# Reading a nanobody interface on beta-lactamase

The starting design is a 113-residue nanobody (VHH) set against a beta-lactamase from Bacillaceae. Every structure and outcome here is computed, and none comes from a laboratory measurement.

Target sequence: MKIEELRDRLSNELAGCKGRASLFLEIEGSIIESNSNVVYQSASLIKLLILFEALRLIEAGKLQKDKIVTIKESDKIGDTGVLQAMKVKQLTVEDLLSLMIIVSDNSATNLLIDLIGINSINSAITMIGMKNSILQRKMLDFDAIQSGHDNFTSAADIALCLKEAVAGGSLNKHSKNTFFSFLLQQQFKEKLPFYLDDTLLKIGNKTGELPGVEHDCGIISYGKKQAFIVVLIDGLSEPESGKTAIRQIGKHVNRFITGISTETDHI

Starting nanobody: DVQLQASGGGSVQAGGSLRLSCVASQNISGFFPMGWYRQVPGSQRERVALILLEYAIYAGSVEGRFTISRDNAKNSIYLQMNNLKPEDSAVYYCRAVDEENYWGQGTQVTVSS

In silico complex, binder last:
């Protein structure tokens, strides 16, 4: 499959989507974009910026990965994640970062926002150049949402974050590897990774969901190459419609990377 | 207080296998997270594997080679270590968390080339 065929297949998936969709794909020196600067509610994709800033602080010695964080019962919110089912009163920063990324734990996320600070995270957003992104609320802060204070991003901005985190100058080699390692341990693989061949590819992803919103983004490593992909979808009446579109996008990317010859398929 | 006793370490040739055991002094059915860490003298302790309720996570350096498991009936957690490399040589510590963090005393693993 050539890059022009991939572009056409991805365009068709986006056109058939029953929501408002945006795409950013950087693969093998090419960039494929659709509405990539359009602003969306970030959902849990904003957690990538919390991870990024946490790793910057750890690298600078301003935060220790083994620092103990006290957890009150009021910190355990009953939704996405597993922390609310644990009896713990103390966890490490590394534990909280793992929970935030691999199972999108909102209790861990809010504890990390308190520990790091909204201003510190938004300074990192500005430093990366994410001009359409902001963290304005904790997870499950419905009063903030009703008053117009929500978390926003764009596909292009998430791509900037992913690229800066693993290939840019903001993090040293160890921290870059740590960022990718957290994404590789993602437990929610039902969207973008679903049709990606994990026997040939290393796939690190981060999902986002809100009512009517289905997001996924990732870093695909193969050989000495990396691909960066972001799919943001909102306006969905049925969540499965969005998930199916993201799976099909991943399927086309897998076909492009694995290099299955279409000439042999025609014989 | 909860006491954790790690065992099963030893010396093995590269490519070999070992199984570490960690026995708790009481029932562990409510303990999460539970895991294994390792430390080389002069270095920081690093996380090797961790159970977070129904999920298990692994350090990238051991993924595909190591498997963590627990047996609540035996108050134990295990680390099955396959295809061992000299870089895996360290003291291995088990960790279990109820309200507080509890650590075992450690068991030495030495992998010769």
């Amino acid at each position: 499959m050539k890059i022009e065929e991939l572009r056409d297949r991805l365009s068709n998936e986006l056109a058939g989507c029953k929501g408002r969709a945006s795409l950013f794909l950087e693969i093998e020196g090419s960039i494929i974009e659709s509405n990539s600067n359009v602003v969306y509610q970030s959902a849990s994709l904003i957690k990538l910026l919390i991870l990024f800033e946490a790793l910057r602080l750890i690298e600078a010695g301003k935060l220790q990965k083994d620092k103990i964080v006290t957890i009150k019962e009021s910190d355990k919110i009953g939704d996405t994640g597993v922390l609310q089912a644990m009896k713990v009163k103390q966890l490490t920063v590394e534990d909280l970062l793992s929970l935030m990324i691999i199972v999108s734990d909102n209790s861990a996320t809010n504890l990390l926002i308190d520990l790091i600070g909204i201003n510190s995270i938004n300074s990192a957003i500005t430093m990366i150049g994410m001009k359409n992104s902001i963290l304005q609320r904790k997870m499950l802060d419905f009063d903030a949402i009703q008053s117009g204070h929500d978390n926003f991003t764009s596909a292009a901005d998430i791509a900037l974050c992913l690229k800066e985190a693993v290939a840019g100058g903001s993090l040293n080699k160890h921290s870059k590897n740590t960022f990718f390692s957290f994404l590789l341990q993602q437990q929610f693989k039902e969207k973008l990774p679903f049709y990606l061949d994990d026997t040939l590819l290393k796939i690190g992803n981060k999902t986002g969901e809100l009512p009517g919103v289905e997001h996924d983004c990732g870093i695909i490593s193969y050989g000495k190459k990396q691909a960066f992909i972001v799919v943001l979808i909102d306006g969905l009446s049925e969540p499965e419609s969005g998930k199916t579109a993201i799976r099909q996008i991943g399927k086309h990317v897998n076909r492009f990377i694995t290099g299955i010859s279409t000439e042999t398929d025609h014989i | 207080d909860v006491q954790l006793q790690a065992s099963g370490g030893g010396s093995v040739q590269a490519g070999g296998s070992l199984r570490l055991s960690c026995v708790a002094s009481q029932n562990i059915s409510g303990f999460f997270p539970m895991g294994w860490y390792r430390q080389v003298p002069g270095s920081q302790r690093e996380r090797v594997a961790l159970i977070l309720l129904e999920y298990a996570i692994y350090a990238g350096s051991v993924e595909g080679r190591f498997t963590i498991s627990r047996d609540n009936a035996k108050n134990s957690i295990y680390l099955q270590m396959n295809n061992l490399k000299p870089e895996d040589s360290a003291v291995y510590y088990c960790r279990a968390v109820d309200e507080e963090n509890y650590w075992g005393q450690g068991t030495q693993v030495t992998v010769s080339s």

Numbering runs sequentially along each chain, not by an antibody scheme.

The nanobody's CDR2 lies across a largely hydrophobic surface that includes target Val82, Met86, Leu99, Ile102 and Val103. CDR3 follows the target loop bearing Val88 and Lys89, making backbone hydrogen bonds, while CDR1 reaches target Leu91. Binder Arg47 and Arg95 form salt bridges with Asp95 on a target helix.

## P33L

Q: Binder Pro33, in CDR1, rests against Leu91 on a target strand. What happens with leucine in its place?

A: Computed binding goes up, and this variant becomes the running best. Leu33 itself only grazes target Asp95, but its neighbour Phe32 now meets target Val82, Leu83 and Val88, while binder Val97 loses contact with Val88. Removing the rigid proline probably lets the loop settle its aromatic ring onto the hydrophobic surface.

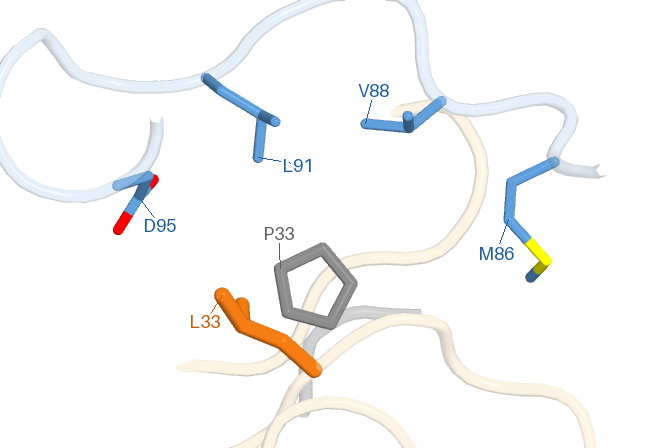
P33L near target Met86, Val88, Leu91 and Asp95, with the old side chain gray, the new one orange and target residues blue. Throughout, dashed lines are the polar contacts of just the one model drawn; the text goes by what most predictions agree on, which may be fewer bonds.

## E99L

Q: In CDR3, binder Glu99 lies against target Lys87 and Lys89, making a salt bridge and a backbone hydrogen bond with the latter. Can leucine stand in?

A: The variant ranks worse and is dropped. Leu99 retains the backbone bond and the Lys87 contact, but neither pairs with nor leans on the Lys89 side chain. Losing both without compensation is the likely cost.

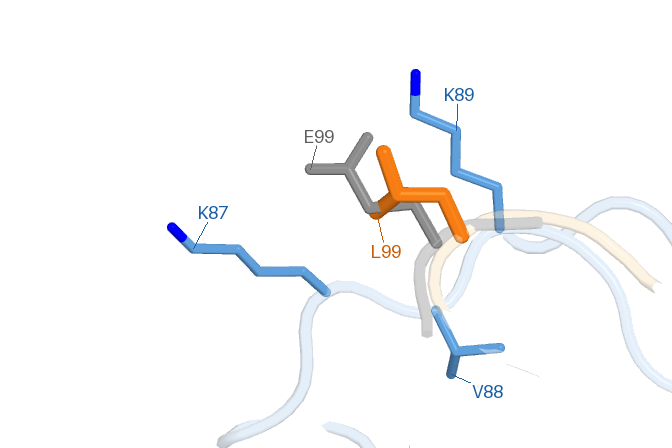
E99L beside target Lys87, Val88 and Lys89.

## L52W

Q: Binder Leu52, in CDR2, touches Leu99 on a target helix. How does tryptophan fare here?

A: It comes out far behind in the prediction, so leucine stays. Trp52 still touches target Leu99, and the contacts alone do not explain the fall. The broad, rigid ring may be too bulky for this spot.

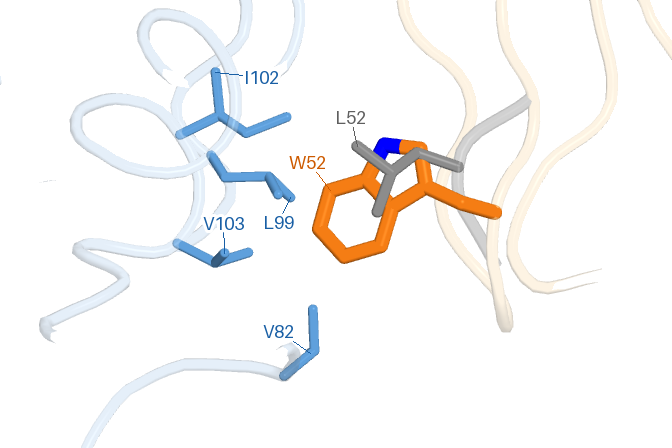
L52W among target Val82, Leu99, Ile102 and Val103.

## G30S

Q: Binder Gly30, in CDR1, makes no lasting contact with the target. What does serine do?

A: Computed binding is essentially unchanged, and glycine is retained. Ser30 also stays clear of the target, so its hydroxyl presumably has nothing to offer the interface.

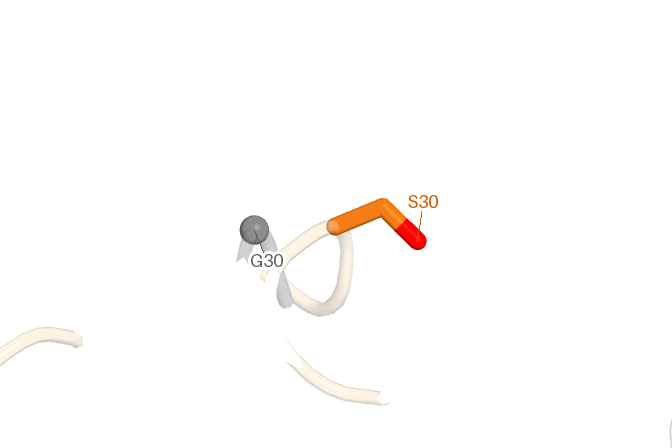
G30S, with no target residue close enough to draw.

## D98L

Q: Binder Asp98, in CDR3, only brushes target Lys87 and Val88 in the running best. What if it becomes leucine?

A: This ranks better and is carried forward. Leu98 touches the same residues just as lightly, but neighbouring Glu99 gains a backbone hydrogen bond with target Gln90. The benefit seems indirect: leucine may favor a loop shape that lines up with the target strand.

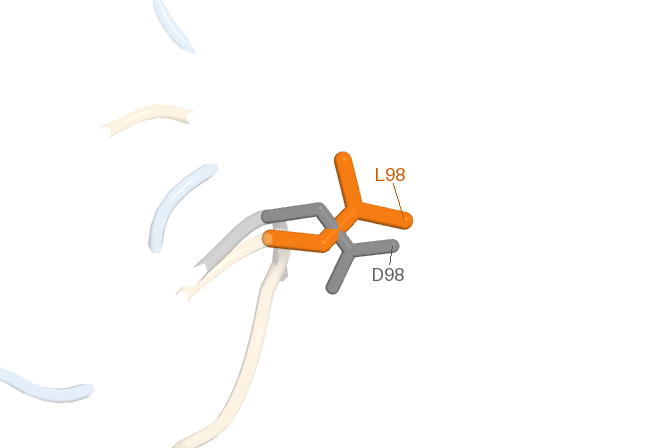
D98L, with no target residue near enough to appear.

## R95K

Q: Binder Arg95, in CDR3, forms a salt bridge with target Asp95. Will lysine, also positive, serve?

A: Computed binding goes down sharply, and Arg95 stays. The model can no longer place the nanobody reliably, so there are no new contacts to read. Charge alone appears insufficient. Arginine reaches farther than lysine, and its flat guanidinium group can engage both oxygens of a carboxylate.

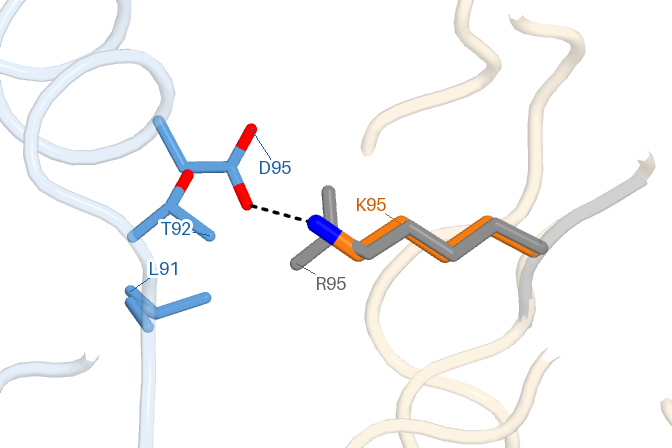
R95K near target Leu91, Thr92 and Asp95.

## L50F and R95G

Q: Binder Leu50, in CDR2, lightly touches target Asp95, the salt-bridge partner of binder Arg95. What follows when Leu50 becomes phenylalanine and Arg95 becomes glycine?

A: The pair ranks far worse and is discarded. No dependable binding arrangement emerges. Glycine cannot make the salt bridge, but this variant alone cannot divide the blame between the mutations.

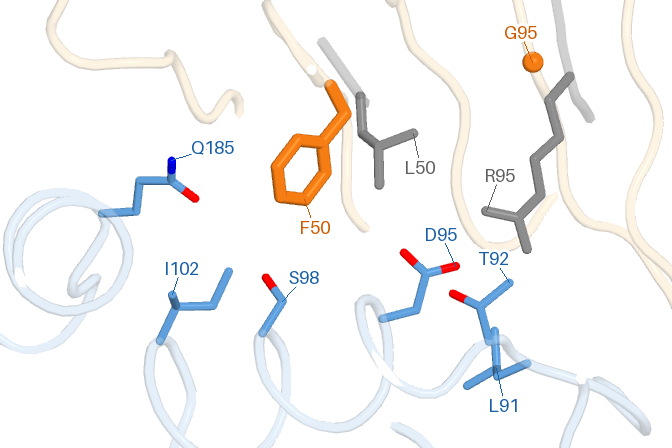
L50F and R95G with target Leu91, Thr92, Asp95, Ser98, Ile102 and Gln185.

## R95G

Q: Suppose only binder Arg95 changes to glycine, removing the side chain that pairs with target Asp95. What then?

A: Again the variant falls far behind in the prediction and is set aside. Its placement on the target is uncertain. Losing arginine is thus enough for a large drop, and the effect of L50F remains unknown.

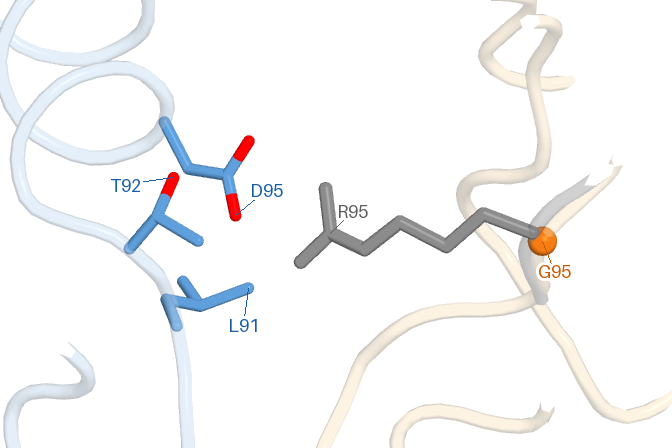
R95G laid onto the earlier design's pose, near target Leu91, Thr92 and Asp95.

## Y58R and R95P

Q: Binder Tyr58, in CDR2, hydrogen-bonds through its backbone to target Gln185, while binder Arg95 pairs with target Asp95. How do arginine at 58 and proline at 95 fare together?

A: Computed binding goes down steeply, and neither mutation is kept. The model finds no trustworthy pose. Given the other replacements of Arg95, its loss could account for this, so Y58R cannot be judged separately.

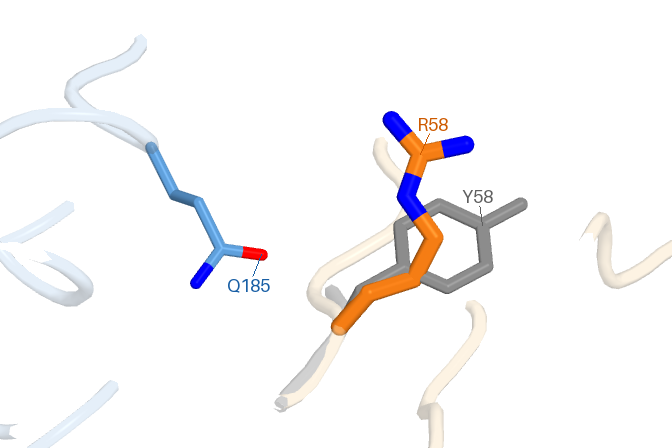
Y58R laid onto the earlier design's pose, beside target Gln185.

## E99S

Q: Binder Glu99 contacts target Lys87, forms a salt bridge with Lys89, and now makes backbone bonds with Lys89 and Gln90. What about a small, polar serine?

A: Serine ranks worse, leaving the running best as it was. The backbone bonds and some contact with Lys89 survive, but the salt bridge and Lys87 contact go. As with leucine, the side chain apparently gives up part of its hold on the lysines and adds nothing in return.

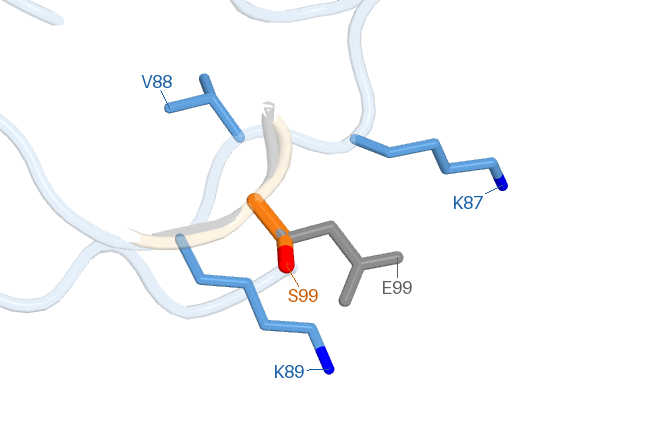
E99S beside target Lys87, Val88 and Lys89.

## F32V

Q: Binder Phe32, in CDR1, nestles among target Val82, Leu83, Met86, Val88, Leu91 and Leu99. Can valine, also hydrophobic, do the job?

A: The prediction puts it far behind, so phenylalanine remains. Val32 reaches only Met86. Binder Val97 regains target Val88, but binder Leu53 loses Met86, and binder Glu99 loses its Lys87 contact and its backbone bond to Gln90. Valine is probably too small to fill the hollow, and the neighbouring loops seem to shift in response.

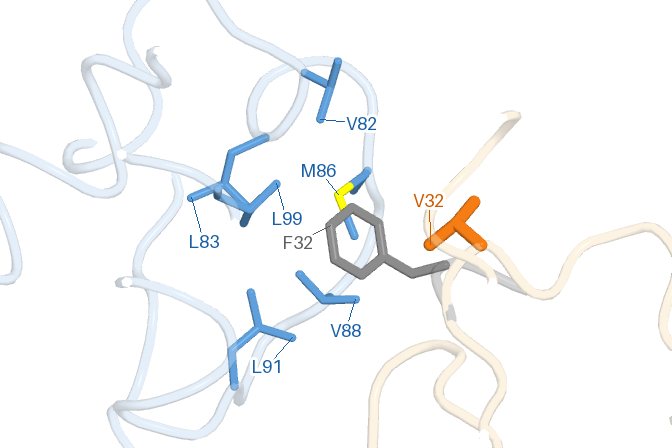
F32V among target Val82, Leu83, Met86, Val88, Leu91 and Leu99.

## L52M and E99Y

Q: Binder Leu52 touches target Leu99, and binder Glu99 holds the target's lysine loop through side-chain contact, backbone bonds and a salt bridge. What do methionine at 52 and tyrosine at 99 do together?

A: They come out ahead in the prediction, and both enter the running best. Met52 contacts target Asp95 as well as Leu99. Tyr99 gives up the salt bridge but keeps the backbone bonds and lies against both Lys87 and Lys89, while binder Glu100 gains contact with target Gln90.

Flexible methionine may fit where tryptophan did not, and an aromatic ring may cover the lysines better than leucine or serine. Neither mutation is tested alone, so the credit belongs to the pair.

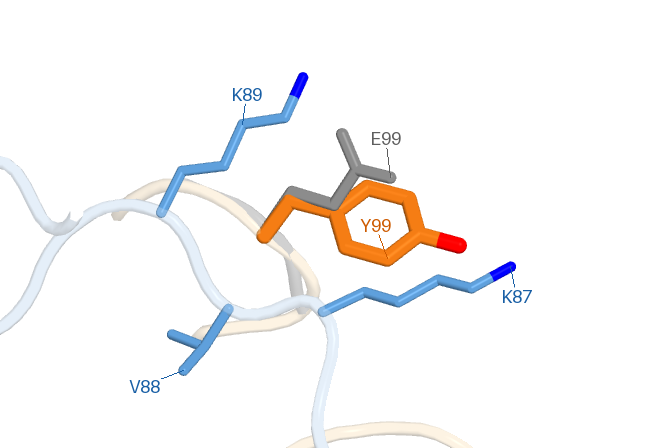
E99Y beside target Lys87, Val88 and Lys89.

## Y55F

Q: Binder Tyr55, in CDR2, sits against target Val103 and Gln187. Does removing its hydroxyl, to give phenylalanine, matter?

A: The two rank about level, and tyrosine stays. Phe55 makes the same contacts, which suggests that the ring does the work.

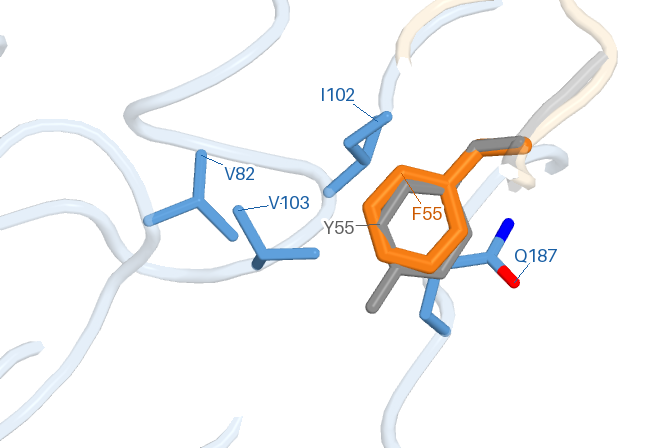
Y55F near target Val82, Ile102, Val103 and Gln187.

## L50P

Q: Binder Leu50 has only a glancing contact with target Asp95. What does proline bring to this CDR2 position?

A: Computed binding goes down, and the mutation is dropped. Pro50 has no persistent target contact. So faint a lost contact explains little; more likely, proline disturbs the backbone that supports CDR2.

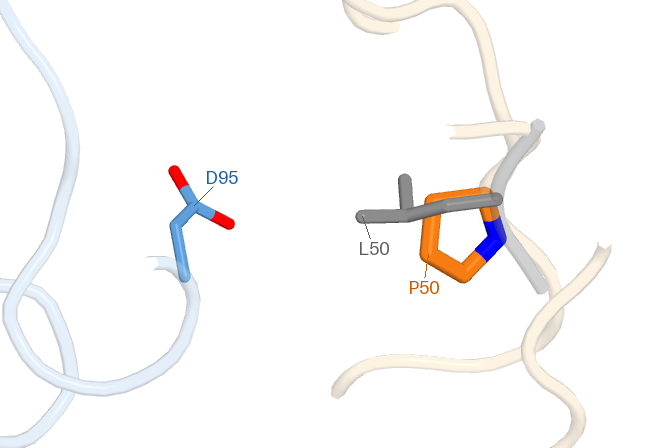
L50P near target Asp95.

## L98A

Q: Binder Leu98, in CDR3, just skims target Val88. What happens when it is trimmed to alanine?

A: Alanine ranks worse, so leucine is kept. Ala98 skims Val88 too, leaving the difference unexplained by contacts. Since leucine also outranks aspartate here, its hydrophobic bulk may help shape the loop.

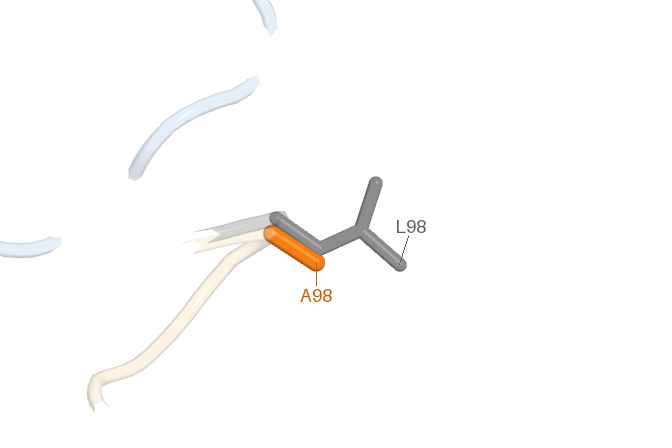
L98A, with no target residue within drawing range.

## The resulting design

The overall best carries P33L, L52M, D98L and E99Y. It ranks far better than the starting design, and its interface is predicted with confidence.

Final nanobody: DVQLQASGGGSVQAGGSLRLSCVASQNISGFFLMGWYRQVPGSQRERVALIMLEYAIYAGSVEGRFTISRDNAKNSIYLQMNNLKPEDSAVYYCRAVLYENYWGQGTQVTVSS

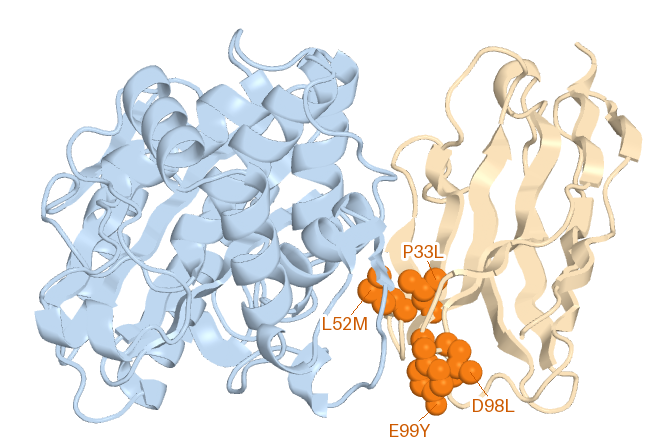
The final complex, with the target pale blue, the binder pale orange and side chains that differ from the start as orange spheres.

## What this target asks of a binder

The predictions favor two anchors. One is phenylalanine at binder position 32, filling the hydrophobic hollow lined by target Val82, Leu83, Met86, Val88, Leu91 and Leu99, with leucine rather than proline next door at 33. The other is arginine at binder position 95, paired with target Asp95.

Around them, the predictions favor a CDR3 backbone that hydrogen-bonds to target Lys89 and Gln90, with leucine at 98 and a side chain at 99 that engages both Lys87 and Lys89: glutamate, or tyrosine when accompanied by Met52. In CDR2, position 52 suits a medium-sized hydrophobic side chain, and either tyrosine or phenylalanine serves at 55. Binder Arg47, Leu53, Ile57 and Tyr58 also contact the target, though none is tested alone.

For computed binding, the things to avoid are replacing Arg95, even with lysine, shrinking Phe32 or Leu98, and placing tryptophan at 52, proline at 50, or leucine or serine at 99.